The target is the XRE-family HTH domain of a DNA-binding transcriptional regulator from Bacteroidota.

Target sequence: MDKKELQIAISKRIIQLREEKNISQSELGALCNMDKSNMSRIESGKTSPSIFTLYTIATKLEVDFSELFRFLEKSSENSTQ

Starting nanobody, numbered sequentially along the chain: QVQLQESGGGLVQAGGSLRLSCAASGTILINKPAGWYRQAPGKEREFVATITGRDITGYADSVKGRFTISRDNAKNTVYLQMNSLKPEDTAVYYCAVRERDRISSRRTFRYWGQGTQVTVSS

This is the structural model for those sequences.
């Protein structure tokens, strides 16, 4: 998985977790003390958020940090699911 | 079943203050995320304030420094203290609570109150 693919996968995972929690993009941005444009940019998949930014997002979503990377569990093996 | 009732709205002069209350029945609000949204006529409902299960708060930029969300566990109630009110704050204010789905630990349902009118005259 290259850098661009990873950025997109993380952005999609953040959106998924946020939507499962019924948290709007604006609400998550406010919890993370980010303005609306910053949260939107992270969710676009076009930037590389810092590790601390990702930790903050997971904390405010009340999920384990590992949940942000759950998409890696399938691609690490040549096995059937 | 979860029911939410807002109160404390009304007519107030610009620069004044109001405190909104959101009382819950059918659930206990302790450690549950809650929030306030508002909708002016002809506008989309917009986020105002949120409080997490761990009492971490967040605010829309338009209300930062003027509004404070809090909860009173003894009364099973969430509050919105609104200070330095402006005519632009005129809207119906809605309380919302998120509750984890007991069957699916990943899903969360959002429940809405009926709303309370806040009118700020200049």
């Amino acid at each position: 998985m290259d850098k661009k693919e990873l950025q997109i996968a993380i952005s999609k995972r953040i959106i998924q977790l946020r939507e499962e929690k019924n948290i709007s993009q604006s609400e998550l941005g406010a919890l993370c003390n980010m303005d609306k444009s910053n949260m939107s940019r992270i969710e676009s998949g076009k930037t590389s958020p810092s590790i601390f930014t990702l930790y903050t997002i997971a904390t405010k979503l009340e999920v384990d940090f590992s949940e942000l990377f759950r998409f890696l569990e399938k691609s690490s093996e040549n096995s059937t699911q | 079943q979860v029911q939410l009732q807002e109160s404390g709205g009304g007519l107030v002069q610009a620069g004044g203050s109001l405190r909104l209350s959101c009382a819950a029945s059918g659930t206990i609000l302790i450690n549950k995320p809650a929030g306030w949204y508002r909708q002016a006529p002809g506008k989309e409902r917009e986020f105002v304030a949120t409080i997490t299960g761990r009492d971490i708060t967040g605010y829309a930029d338009s209300v930062k420094g003027r509004f404070t969300i809090s909860r009173d566990n003894a009364k099973n109630t969430v509050y919105l203290q609104m200070n330095s009110l402006k005519p632009e704050d005129t809207a119906v204010y809605y309380c919302a609570v998120r509750e984890r789905d007991r069957i699916s630990s990943r899903r969360t349902f959002r429940y809405w109150g009926q709303g309370t009118q806040v009118t700020v005259s200049s």

All structures and binding outcomes here are computed predictions, not measurements.

## Round 1

The binder's CDR3 takes lysine in place of Arg106, which sits near the target's like-charged Arg13, and glutamine in place of Arg110, which contacts target Asn22 and forms a salt bridge with Glu27. The swaps are predicted to be harmless, and the starting design remains the parent. Lys106 grazes target Glu20, while Gln110 keeps only the packing on Asn22. Lost repulsion and lost attraction may cancel, or neither may matter much.

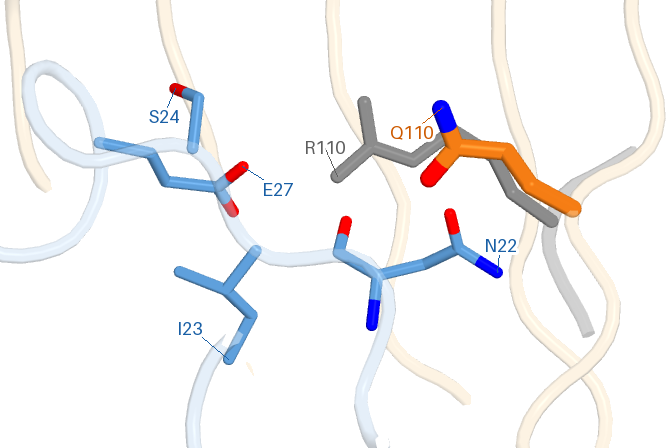
Glutamine in place of Arg110 near target Asn22 and Glu27, with the old side chain gray, the new one orange and target residues blue. The close-ups each come from a single predicted structure, whose polar contacts are dashed; the discussion ignores those that don't recur across predictions.

## Round 2

CDR3 gets leucine in place of Thr108 and isoleucine in place of Phe109. Thr108 lies against target Lys21 and makes backbone hydrogen bonds with Glu20 and Asn22, which Phe109 only brushes. This variant is a better predicted binder and becomes the parent. Both positions keep their contacts, while at target Glu27 binder Tyr37 gains packing and Thr50 and Arg98 let go. Leucine may suit the hydrocarbon stem of Lys21, but neither swap is tested alone.

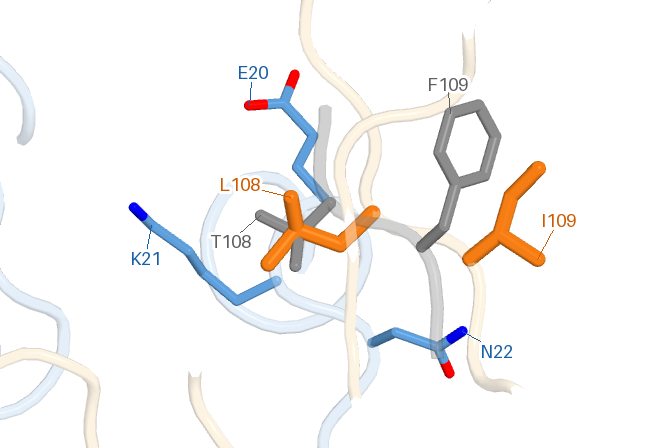
Leucine and isoleucine in place of Thr108 and Phe109, beside target Glu20, Lys21 and Asn22.

## Round 3

Tyrosine goes in place of both Arg98 and Leu108 in CDR3. Arg98 hydrogen-bonds to the backbone of target Lys21 and packs against Asn22 and Ile23; Leu108 holds Glu20 to Asn22. The pair is predicted to be very harmful and is dropped. No reliable binding arrangement emerges, perhaps because the rings crowd this helix end.

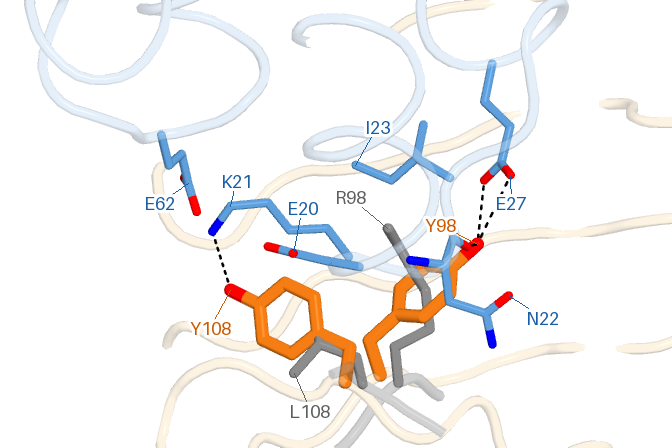
Tyrosines in place of Arg98 and Leu108, with target Glu20 to Ile23.

## Round 4

CDR3 receives serine in place of Asp101, which has no steady target contact, and lysine in place of Arg110, which touches target Asn22 and Glu27. Together they are predicted to be helpful, giving a new parent. Ser101 also stays clear of the target, and Lys110 keeps the Asn22 contacts without the Glu27 salt bridge. The contacts do not explain the gain, though removing an acid may suit this glutamate-rich face.

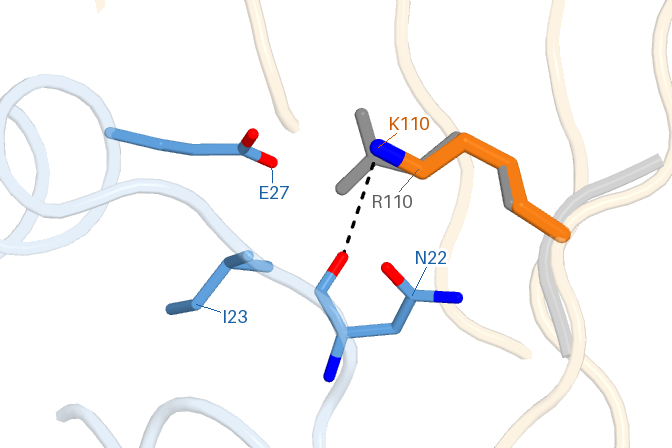
Lysine in place of Arg110, near target Asn22, Ile23 and Glu27.

## Round 5

The swaps are lysine in place of Arg107, which rests on target Glu20, and isoleucine in place of Leu108, which lies along Glu20 to Asn22. The result is a much poorer predicted binder, so the parent stays. Lys107 hardly reaches Glu20. Ile108 keeps its backbone bonds and packs more widely, but binder Lys110 loses its hydrogen bond to Asn22. A small distortion of CDR3 may be responsible.

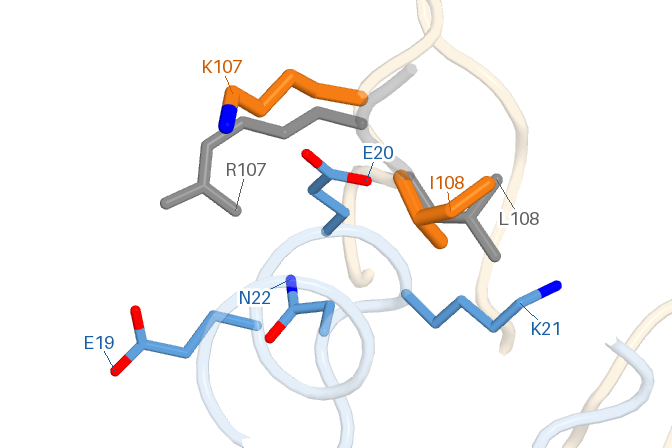
Lysine and isoleucine in place of Arg107 and Leu108, beside target Glu19 to Asn22.

## Round 6

CDR2 takes glutamate in place of Thr57 and serine in place of Gly58. Both old residues skim target Leu31, and Gly58 also skims Ala30. Predicted to be very harmful, the pair is discarded. The model cannot place this binder with confidence. Position 58 may lack room for a side chain, or the new acid may be unwelcome.

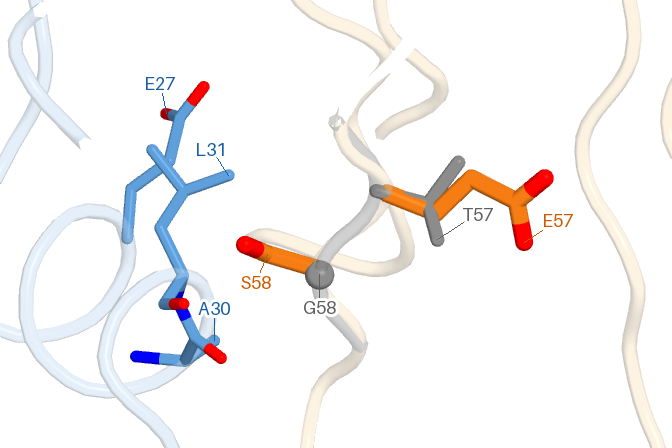
Glutamate and serine in place of Thr57 and Gly58, laid onto the parent's pose near target Glu27, Ala30 and Leu31.

## Round 7

This round puts tyrosine in place of Thr52, which touches target Leu31 and hydrogen-bonds to Glu62, and valine in place of Gly58, beside Ala30 and Leu31. The variant is a far poorer predicted binder and is not kept. Tyr52 bonds to Glu27 instead, and Val58 presses on Ala30 and Leu31. The binder shifts, pulling its Thr50 off Leu31 and its Arg54 off Glu62. The added bulk probably displaces CDR2.

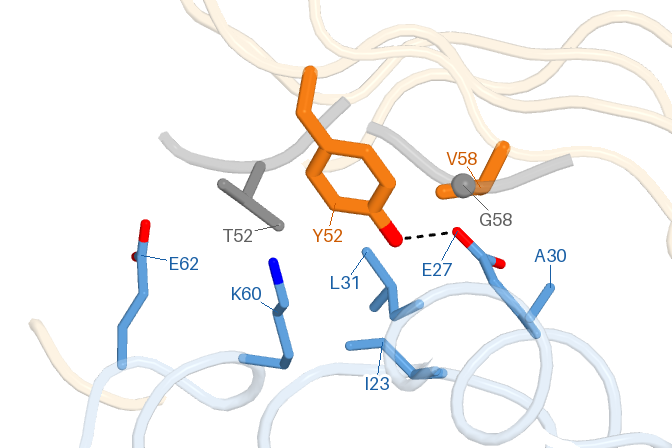
Tyrosine and valine in place of Thr52 and Gly58, with target Glu27, Ala30, Leu31 and Glu62.

## Round 8

CDR3's grip on target Glu20 to Ile23 is altered with threonine in place of Arg98 and proline in place of Leu108. These swaps are predicted to be strongly harmful, and the parent stands. Thr98 makes no lasting contact, and Pro108, lacking an amide hydrogen, loses the backbone bond to Glu20. Binder Lys110 and Thr52 also lose hydrogen bonds. Either swap could plausibly loosen the interface.

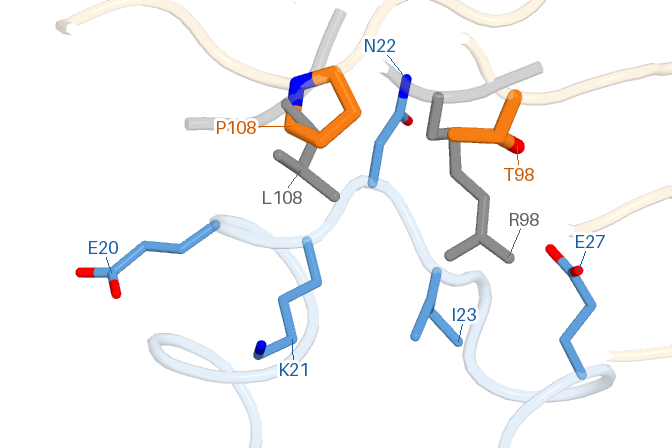
Threonine and proline in place of Arg98 and Leu108, near target Glu20 to Ile23.

## Round 9

The only swap is leucine in place of Thr57, which grazes target Leu31. It is predicted to be harmless, leaving the parent unchanged. Leu57 makes the same glancing contact, so its extra hydrophobic surface seems to go unused.

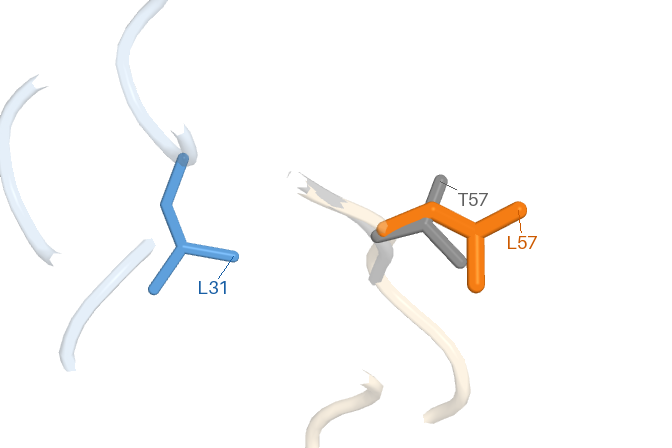
Leucine in place of Thr57, beside target Leu31.

## Round 10

The binder gets glutamate in place of Arg98 and glutamine in place of Leu108, both at target Glu20 to Ile23. This is a much poorer predicted binder and is set aside. It finds no dependable pose. Glutamate cannot donate arginine's hydrogen bond to the Lys21 backbone and may repel Glu27, though glutamine could share the blame.

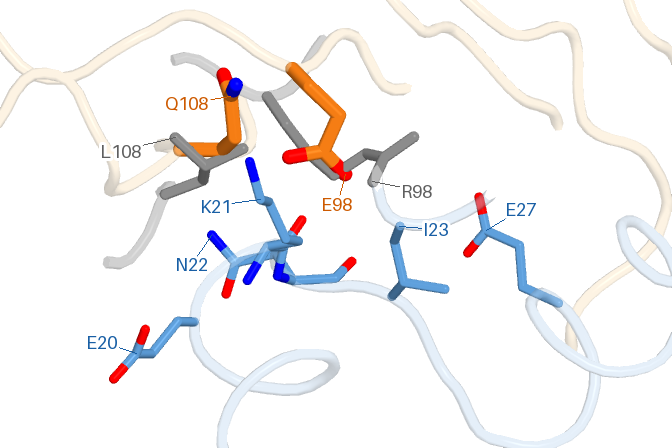
Glutamate and glutamine in place of Arg98 and Leu108, with target Glu20 to Ile23 and Glu27.

## Round 11

CDR2 takes tyrosine in place of Ile56, which packs against target Lys60. The swap is predicted to be helpful and is carried forward. Tyr56 covers Thr59 as well as Lys60, and the binder's framework Phe47 regains contact with target Ser26. The broad ring likely buries more of this helix surface.

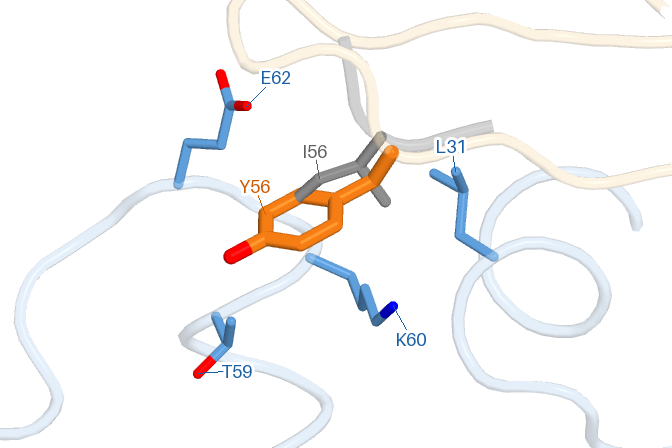
Tyrosine in place of Ile56, near target Thr59, Lys60 and Glu62.

## Round 12

Isoleucine goes in place of Arg107, on target Glu20, and arginine in place of Lys110, on Asn22. Predicted binding is about level, so the parent stays. Ile107 scarcely meets Glu20, Arg110 restores the Glu27 salt bridge, and CDR2 adds contacts with target Glu62. The salt bridge appears to add little.

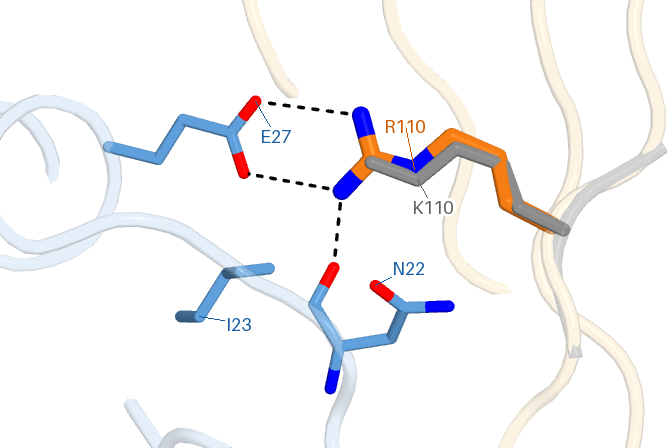
Arginine in place of Lys110, beside target Asn22 and Glu27.

## Round 13

Arginine goes in place of both CDR1's Ile30, which has no steady target contact, and Lys110, which holds target Asn22. The pair is predicted to be harmless but is not adopted. Arg30 stays off the target, and Arg110 again bridges to Glu27. Either base seems adequate at 110, hinting that the gain in round 4 owes something to Ser101.

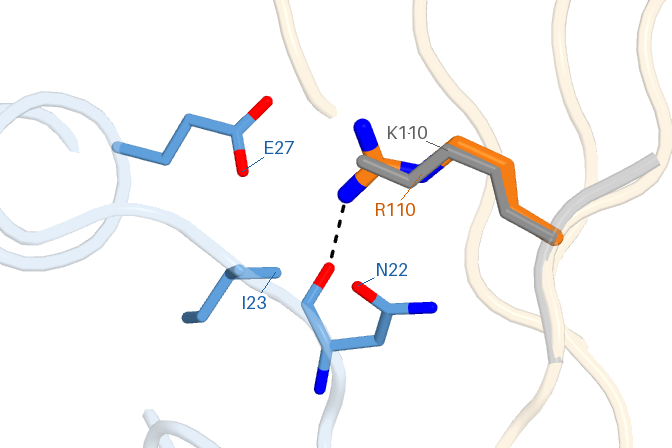
Arginine in place of Lys110, with target Asn22, Ile23 and Glu27.

## Round 14

The swaps are phenylalanine in place of Tyr56, on target Thr59 and Lys60, and methionine in place of Leu108, along Glu20 to Asn22. The variant is an equally good predicted binder, and the parent is retained. Both positions keep their contacts, and binder Thr50 returns to target Glu27. The ring at 56 probably matters more than its hydroxyl.

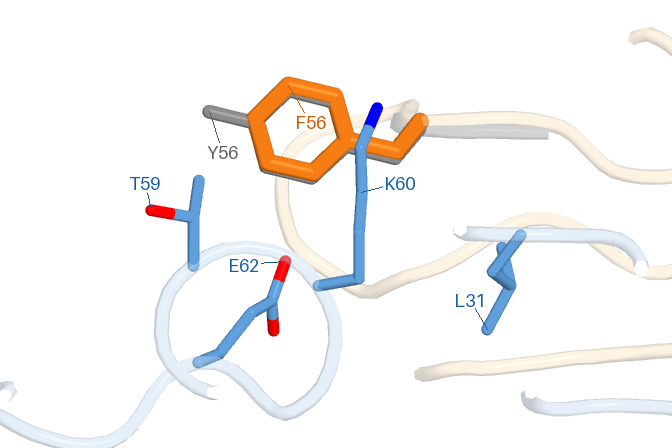
Phenylalanine in place of Tyr56, near target Thr59 and Lys60.

## Round 15

Isoleucine in place of Arg107, which lies on target Glu20, now comes alone. It is predicted to be harmless, and the parent holds. Ile107 largely gives up Glu20, so that contact looks dispensable. This points toward Ile108 as the trouble in round 5, without proving it.

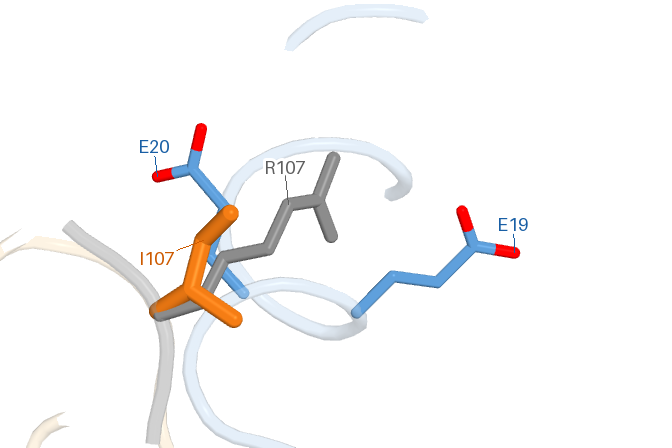
Isoleucine in place of Arg107, beside target Glu19 and Glu20.

## Round 16

CDR2 receives phenylalanine in place of Tyr59, which brushes target Ala30. The swap is predicted to be neutral and is not kept. Phe59 touches Ala30 just as lightly, suggesting that the hydroxyl contributes little.

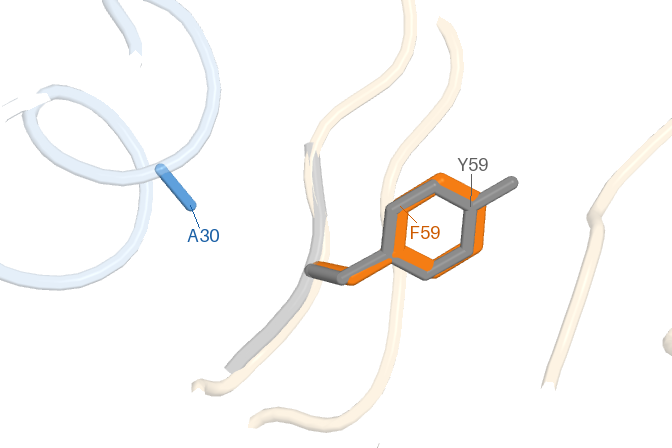
Phenylalanine in place of Tyr59, next to target Ala30.

## Round 17

The binder takes phenylalanine in place of Tyr56, on target Thr59 and Lys60, and proline in place of Ser105, a CDR3 residue without steady target contact. The pair is predicted to be harmless, and the parent remains. Phe56 preserves the packing, and Pro105 stays away from the target, which may be why it is tolerated.

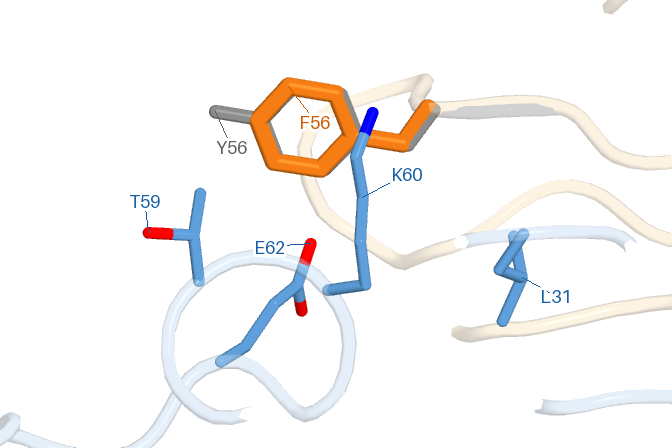
Phenylalanine in place of Tyr56, with target Thr59, Lys60 and Glu62.

## What the target wants

The best design comes from round 11 and carries Tyr56, Ser101, Leu108, Ile109 and Lys110. It is a far better predicted binder than the start, with a confidently modelled interface.

Final sequence: QVQLQESGGGLVQAGGSLRLSCAASGTILINKPAGWYRQAPGKEREFVATITGRDYTGYADSVKGRFTISRDNAKNTVYLQMNSLKPEDTAVYYCAVRERSRISSRRLIKYWGQGTQVTVSS

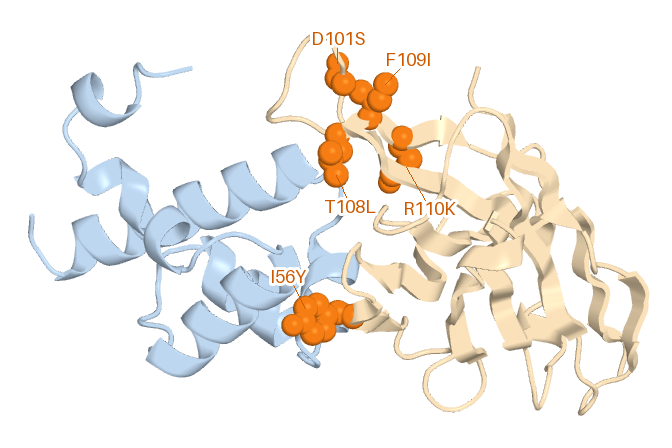
The final complex, with the target pale blue, the binder pale orange and the side chains that differ from the start as orange spheres.

The predictions favor a CDR3 that hydrogen-bonds to the target's backbone from Glu20 to Asn22, with arginine at binder position 98, leucine or methionine at 108, and lysine or arginine at 110. In CDR2 they favor an aromatic ring at 56 over target Thr59 and Lys60, and small residues beside target Leu31: Thr50, Thr52 and Gly58. Binder Thr52 and Arg54 also hold target Glu62. The framework, never varied, supplies Tyr37 against target Glu27, Phe47 against Ser26, Glu27 and Ala30, and Lys64 against Asn33.

Binder positions 30, 57, 59, 105, 106 and 107 each tolerate a swap, and a salt bridge from 110 appears optional. The predictions argue against replacing Arg98 or Gly58, enlarging Thr52, or putting isoleucine, proline, tyrosine or glutamine at 108, although each of these warnings comes from paired swaps.